Substitutions in a minibinder against a Bacteroidales acyl-CoA thioesterase

Target, an acyl-CoA thioesterase from Bacteroidales, or possibly one domain of it: MTLLERLNKFDRFAASNGIRITHIEEGFAKAEMDVEERHLNGAGVCQGGAIFTLADLAFAAVSNTHGAMSVGISNSITYHKSAKLGDHLTAECTEVFEHHKLPSCSMMVRNQDGTLIASATGLAYSTKAQMEVDGLM

Starting binder, 84 residues: GLSQAEVNARFEELIAGYSGEEQKAMRRLHAVMNKILTEPDDADASEENMRQIREAMAALAGVQGKPETLEVVFALVELLMKLQ

In silico complex, binder last:
């Protein structure tokens, strides 16, 4: 199975919330979700945790493109605008510095209109363990 | 690229405006990241490296008042990549 298939199948929290990777290449990935009733908080807008999960899934995709299994060390997220029921959200993750041991990434979450919903950063550590995958997509 | 001495000097300039406690935590993080980024690719140190970077990150978070911890980390990665 490809890296995309593996992550979409085995990240059960993301999968159960309809959050999925849609594109992977070296140094870049996209993840997407549709905001549904199950994602809403008490104020009636998309839970920040769902938005974080979307960004984190894109980060996991990029972090594992170099062949080694990577483990997340730290993430930071800032929420700029609320996402609403019916929005389509895309997280784009870009590797900031190409180093095989410390994947360092920036993530941007936008809605269908291109509005910036959230921005995030992530740091991972690449272990010696290898991902058993048949390419990225 | 920069020598180790030049990277170290730029690091000290980067942190000069922080408190003594913050500088101590930042020096710890710098040392761990420098080791990780310069050690041989086949070194079998993953558990120790993960422990050390997590501990250094926790120490920085414990003293950091305003800059986000990852802003410091990304500045350090940028600097250390100049060794090559």
């Amino acid at each position: 199975m490809t890296l995309l298939e593996r992550l979409n199948k085995f990240d059960r929290f993301a999968a159960s919330n309809g959050i999925r990777i849609t594109h992977i290449e070296e140094g870049f990935a996209k993840a997407e979700m549709d905001v549904e009733e199950r994602h809403l908080n008490g104020a009636g807008v998309c839970q920040g945790g769902a938005i974080f999960t979307l960004a984190d899934l894109a980060f996991a995709a990029v972090s594992n493109t170099h062949g080694a299994m990577s483990v997340g060390i730290s993430n930071s997220i800032t929420y700029h605008k609320s996402a609403k029921l019916g929005d389509h959200l895309t997280a784009e993750c870009t590797e900031v510095f190409e180093h095989h041991k410390l994947p360092s990434c920036s993530m941007m979450v936008r809605n269908q209109d291109g509005t910036l919903i959230a921005s995030a950063t992530g740091l991972a550590y690449s272990t010696k363990a290898q991902m058993e995958v048949d390419g990225l997509m | 690229g920069l020598s180790q001495a030049e990277v170290n000097a730029r690091f000290e300039e980067l942190i000069a405006g922080y408190s003594g406690e913050e500088q101590k935590a930042m020096r710890r993080l710098h040392a761990v990241m420098n080791k990780i980024l310069t050690e041989p690719d086949d070194a079998d140190a993953s558990e120790e490296n993960m422990r050390q970077i997590r501990e250094a990150m926790a120490a920085l978070a414990g003293v950091q008042g305003k800059p986000e911890t990852l802003e410091v980390v990304f500045a350090l990665v940028e600097l250390l990549m100049k060794l090559q």

The site on the target was a sheet face bordered by loops. Val71, Ile73, Leu123 and Tyr125 offered hydrophobic surface, alongside small residues such as Ser74, Ser76, Thr121 and Gly122. The loops contributed Val96 through Leu102, plus Thr127 and Lys128. The binder met this surface with helices 2, 3 and 4 and the loop preceding helix 3. All structures and outcomes here were computed, and none was measured. Each variant was built on and compared with the current lead, initially the starting binder.

P40Y + D42G left predicted binding essentially unchanged and was not kept. Binder loop position 40 made no steady contact as either residue, and Gly42 lost a backbone hydrogen bond to target Lys128, suggesting that this bond was dispensable.

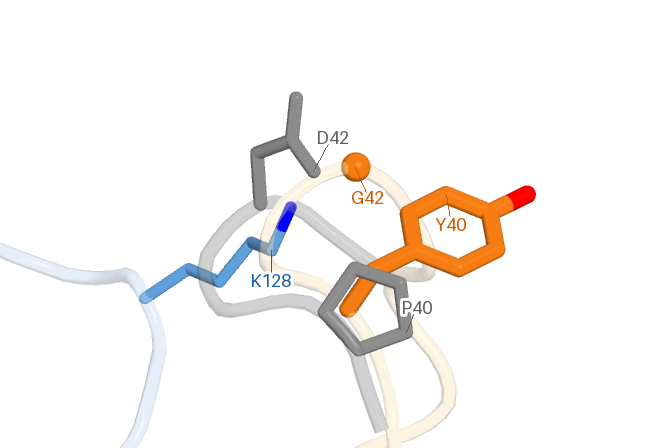
P40Y + D42G near target Lys128, with old side chains in gray, new ones in orange and target residues in blue. Throughout, dashed lines are the polar contacts of just the one model drawn; a bond that most other predictions lack is treated as absent in the text.

L37G + D42E + M50E + I53K caused a large predicted loss. Binder Leu37 had rested on target His99 and Leu102, while Met50 and Ile53 in helix 3 had covered target Val71, Ile73 and Tyr125. The variant could not be placed reliably. Removing one hydrophobic side chain and charging two others probably spoiled the fit.

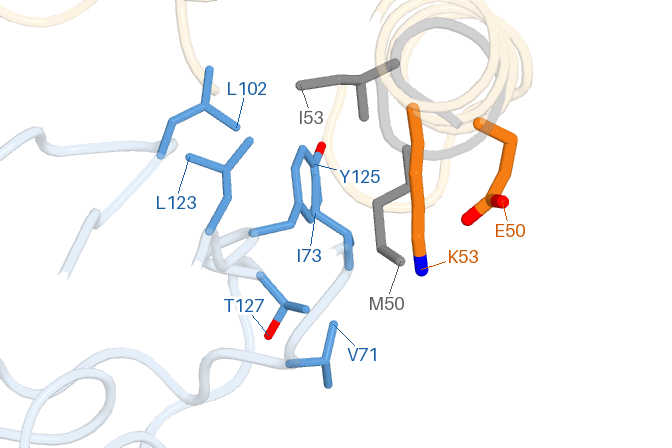
M50E + I53K with target Val71, Ile73, Leu123 and Tyr125.

With I36R + F74I, predicted affinity was far lower, and no dependable binding mode emerged. Binder Ile36 had touched target Leu102 and Tyr125, and binder Phe74 had lain across target Val96, Phe97, Ser104, Cys105, Thr121 and Gly122. The new charge, the missing ring or both could have been responsible.

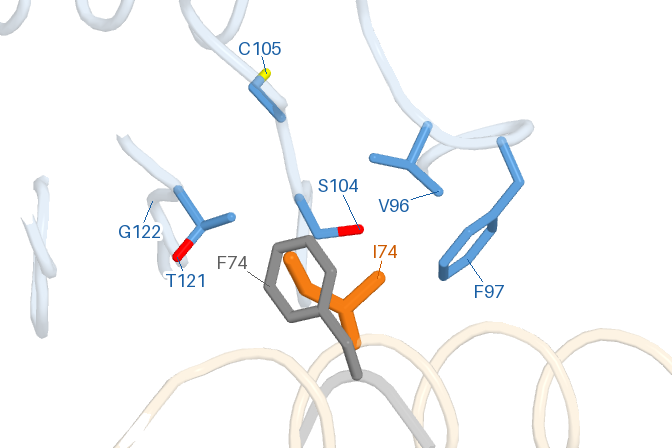
F74I among target Val96, Phe97, Ser104, Cys105, Thr121 and Gly122.

V77M greatly improved predicted binding and became the current lead. Valine in helix 4 had reached only target Phe97, whereas methionine also reached Leu102, so the longer, flexible side chain probably filled space against the target loop. Elsewhere, binder Asp44 gained a salt bridge to target Lys101 and a hydrogen bond to Tyr125.

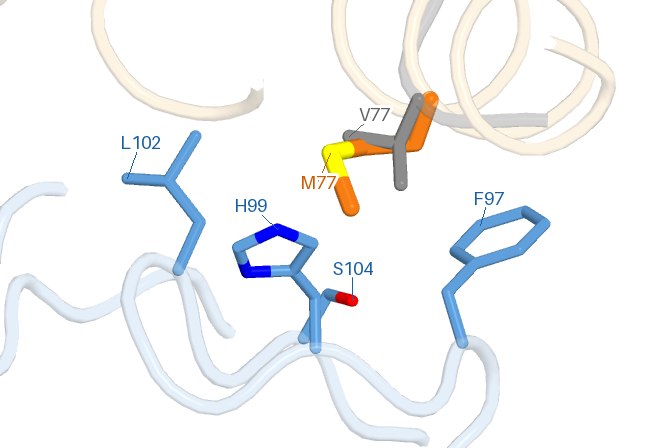
V77M beside target Phe97, His99, Leu102 and Ser104.

L37M was predicted to be harmless, and the lead stayed as it was. Methionine in helix 2 preserved the packing against target His99 and Leu102 and the backbone hydrogen bond to His99, as might be expected of a similarly sized hydrophobic residue.

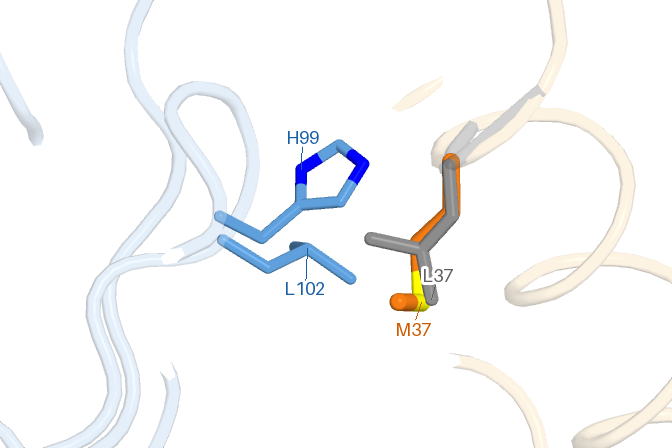
L37M beside target His99 and Leu102.

L37G + D41F + S46A + R54G sharply reduced predicted binding, leaving the binder's placement uncertain. The glycines removed side chains that had contacted target His99, Leu102 and Ile73, and may have loosened their helices. Binder Asp41 and Ser46 had also supplied hydrogen bonds to target His100 and the Lys128 backbone, so no single cause stood out.

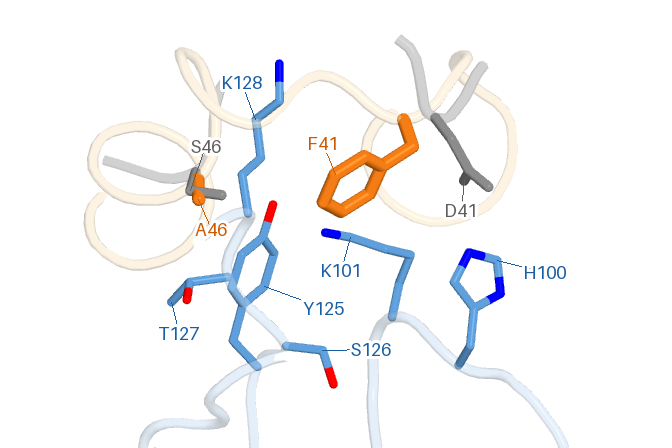
D41F + S46A, with the variant overlaid on the earlier design's pose, near target His100, Lys101, Tyr125 and Lys128.

Predicted affinity was lower for S46N + N49W + L70Q + M77L. Binder Asn46 and Gln70 made new hydrogen bonds, but Trp49 lost the one to target Tyr125, and Leu77 no longer reached target Leu102. Those losses may have outweighed the added polar contacts.

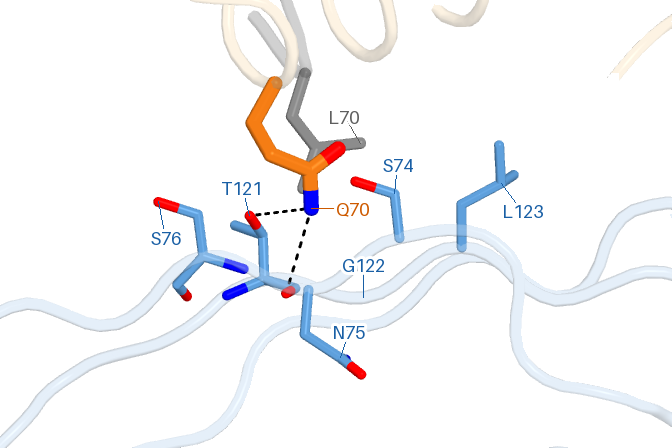
L70Q with target Ser74, Asn75, Ser76 and Thr121.

K66Q brought a predicted gain and joined V77M in the current lead. The lysine in helix 4 had lacked a steady partner, while glutamine formed a hydrogen bond to target Ser74. A neutral amide seemed well suited to this uncharged, polar stretch of strand.

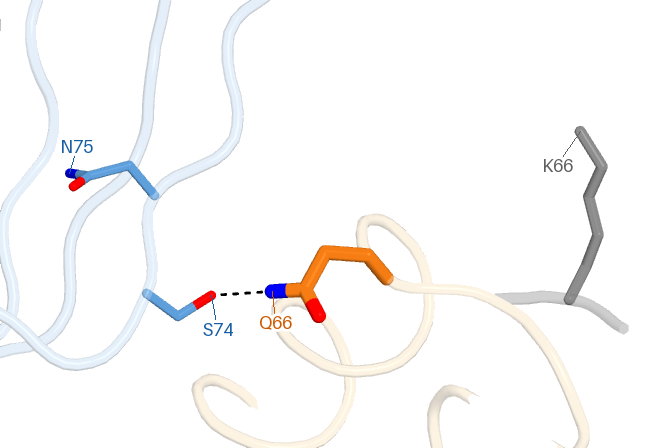
K66Q near target Ser74 and Asn75, with the old binder overlaid on the new pose.

S46I + L70T + V73W + E78F was predicted to be very harmful. Binder Ile46 gave up the hydrogen bond to the target Lys128 backbone, and Thr70 lost touch with target Ser74 through Ser76. Binder Trp73 made additional contacts, but its bulk may have displaced its neighbours, since hydrogen bonds to target His99 and His100 disappeared.

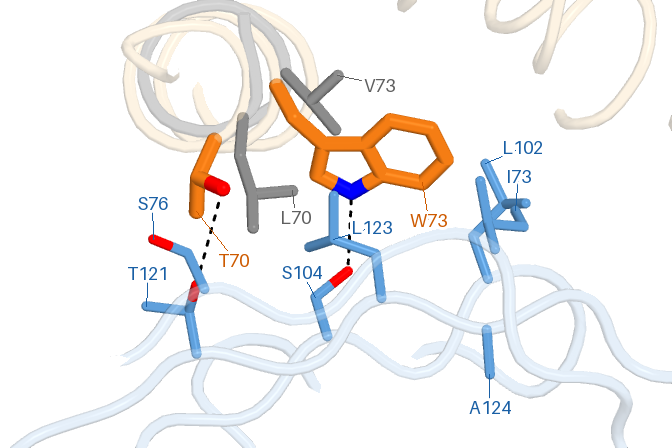
L70T + V73W with target Ile73, Leu102, Ser104, Thr121 and Leu123.

L37M + L70M made no appreciable difference to predicted binding and was set aside. Binder Met37 again behaved like leucine. Met70 exchanged target Asn75 for Gly122 and Leu123, while binder Gln66 lost its hydrogen bond, in what looked like an even trade.

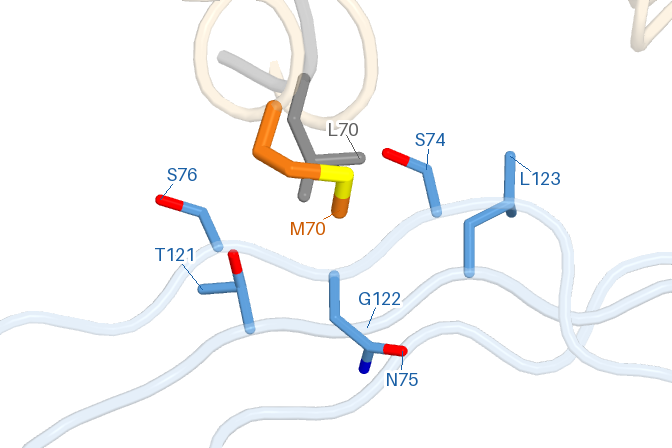
L70M with target Ser74 through Ser76 and Thr121 through Leu123.

I53W alone produced a large predicted loss. This helix 3 position switched from target Leu102 to Ile73 and Leu123, and binder Ser46 lost its hold on target Thr127 and Lys128. The indole was plausibly too large to let the helix sit as before.

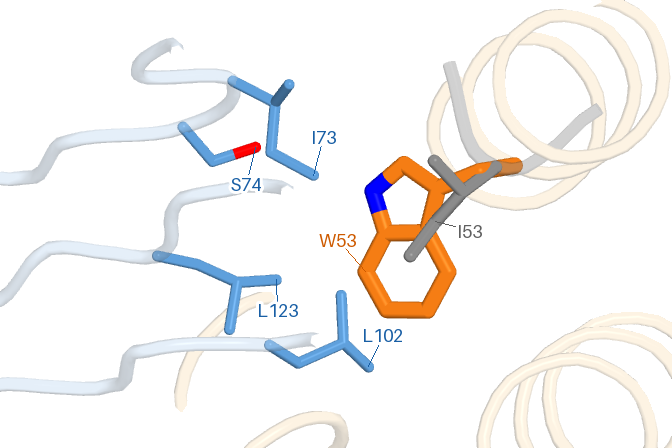
I53W among target Ile73, Ser74, Leu102 and Leu123.

D41N + M50F + M57L + Q66T reduced predicted binding. Binder Phe50 and Leu57 still packed against the sheet, but Asn41 lost the hydrogen bond to target His100, and the shorter Thr66 lost the one to target Ser74. These polar losses may have mattered, though none was tested alone.

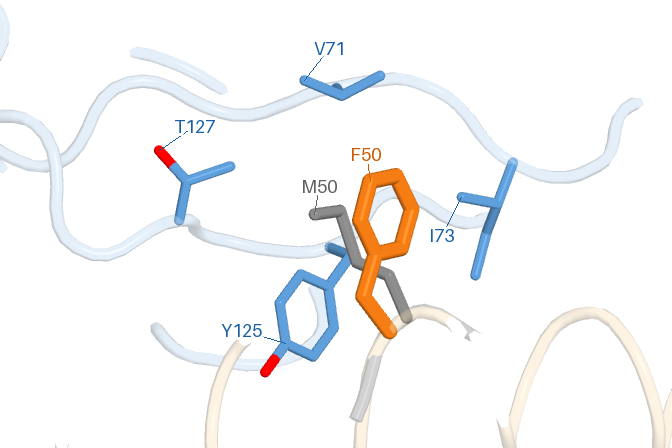
M50F with target Val71, Ile73, Tyr125 and Thr127.

The reversion M77V made predicted affinity much lower. Valine kept target Phe97 but fell short of Leu102, and binder Leu37 lost its backbone hydrogen bond to target His99. This supported the view that position 77 needed reach.

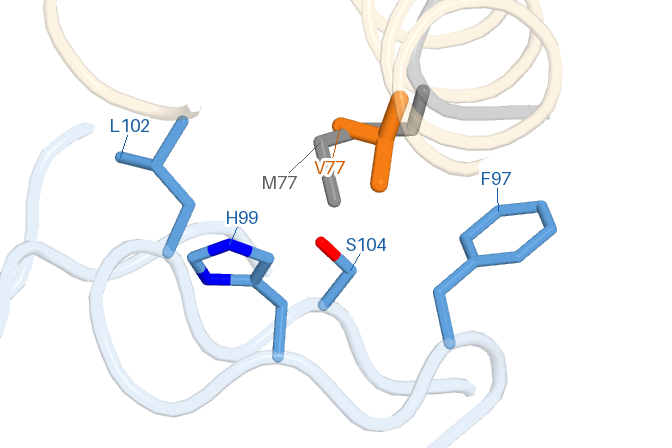
M77V beside target Phe97, His99, Leu102 and Ser104.

L37M + S46D + P67E + L70M improved predicted binding, and all four substitutions entered the current lead. Binder Asp46, early in helix 3, kept serine's hydrogen bond to the target Lys128 backbone and added a salt bridge to Lys101 and a hydrogen bond to Tyr125. Binder Asp41 also paired with target Lys101, while Glu67 only grazed the target. Since the two methionines had been neutral together, Asp46 was the likeliest contributor, although it was not isolated.

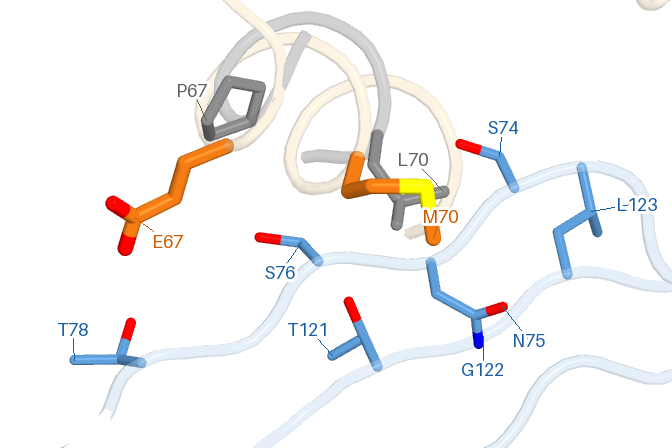
P67E + L70M near target Ser74, Ser76, Thr78, Thr121 and Gly122.

Predicted binding was about the same with D41L, which was not retained. The binder loop gave up its salt bridge to target Lys101 and leaned on His100 instead. Perhaps binder Asp46 was a sufficient partner for that lysine.

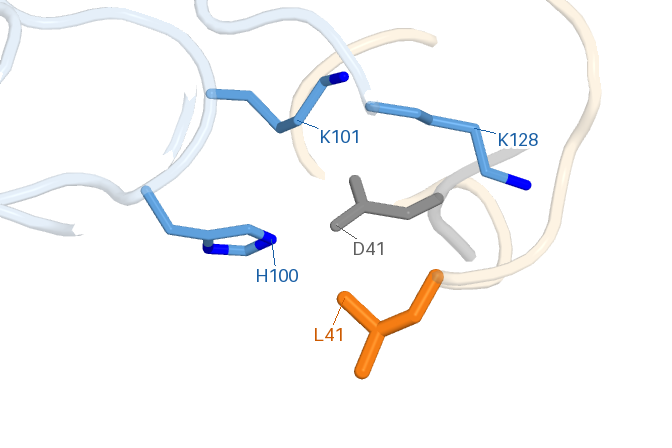
D41L with target His100, Lys101 and Lys128.

M37Y + D46E + F74Y + M81Q led to a steep predicted loss. Binder Glu46 kept the charge but lost the salt bridge to target Lys101 and the hydrogen bond to Tyr125. Binder Tyr74 and Gln81 each retained only target Phe97. Even conservative substitutions could apparently upset the geometry, though the cost could not be apportioned.

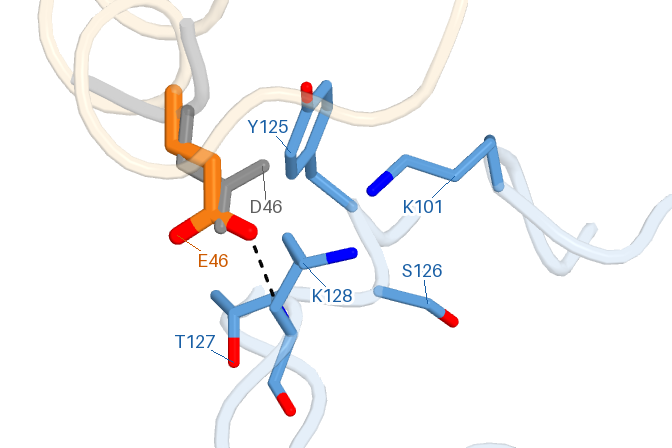
D46E with target Lys101, Tyr125, Thr127 and Lys128.

M77W + M81F was predicted to be neutral and was not carried forward. Both rings were accommodated along the target loop, with binder Trp77 still spanning target Phe97 and Leu102. Binder Ile36 and Met37 lost some contacts, possibly offsetting any benefit.

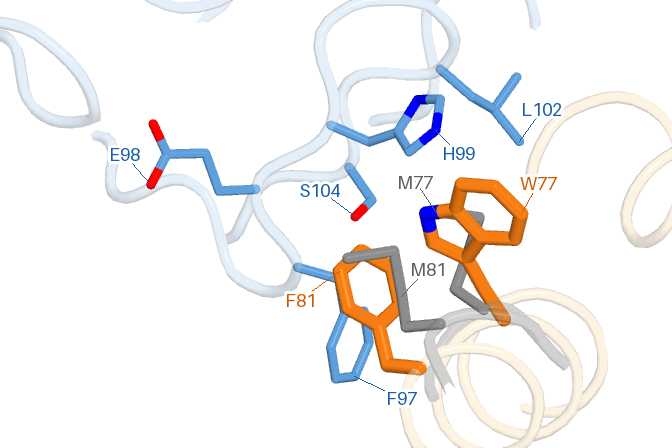
M77W + M81F along target Phe97, Glu98, His99 and Leu102.

I53L + V73A gave higher predicted affinity and became the current lead. Binder Leu53 kept target Ile73 and exchanged Leu102 for Leu123, which binder position 73 no longer touched as alanine. Binder Met50 also gained target Ile73. Alanine may have made room for the leucine, but their effects were not separated.

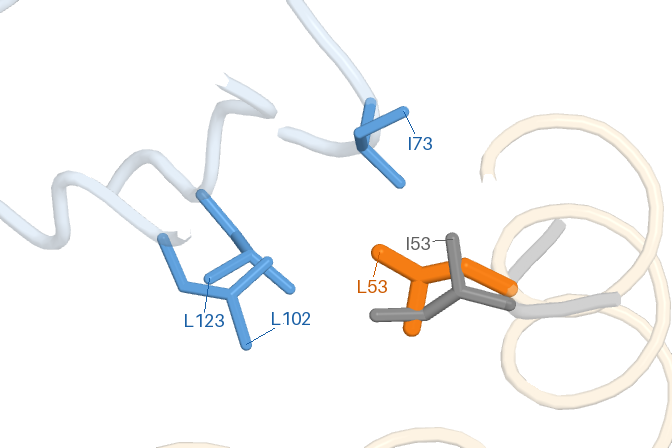
I53L with target Ile73, Leu102 and Leu123.

That variant was the best overall, carrying L37M + S46D + I53L + K66Q + P67E + L70M + V73A + V77M. Its interface was modelled with confidence, and its predicted binding was greatly improved over the start.

Final binder: GLSQAEVNARFEELIAGYSGEEQKAMRRLHAVMNKIMTEPDDADADEENMRQLREAMAALAGVQGQEETMEVAFALMELLMKLQ

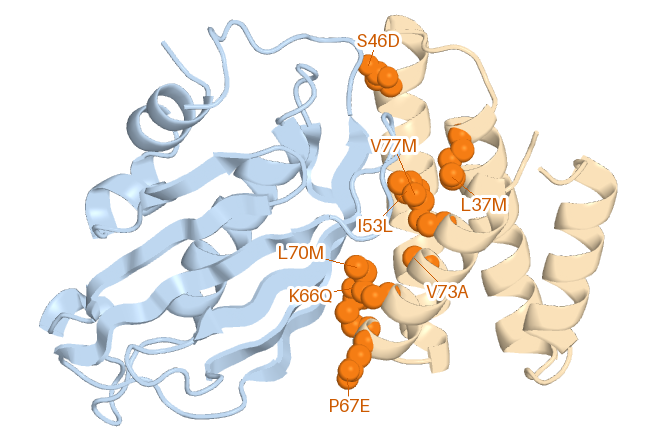
The final complex, with the target in pale blue, the binder in pale orange and side chains that differ from the start as orange spheres.

For this target, the predictions favored a closely fitted hydrophobic centre. The clearest preference was for a long side chain at binder position 77, spanning target Phe97 and Leu102: methionine served, tryptophan was tolerated alongside Phe81, and valine was much poorer. Around it, mostly on the evidence of combined substitutions, they favored binder Phe74, Ile36 and Met50, leucine or methionine at 37 and 70, and Leu53 paired with Ala73.

At the edges, the predictions favored polar side chains of suitable length, with binder Gln66 facing target Ser74 and binder Asp46 among target Lys101, Tyr125 and Lys128. Binder loop positions 40 to 42 were comparatively forgiving. Tryptophan at 53 was disfavored outright. So were combinations that put charges at 36, 50 or 53, glycine in the contacting helices or bulk at 73, or that replaced Phe74.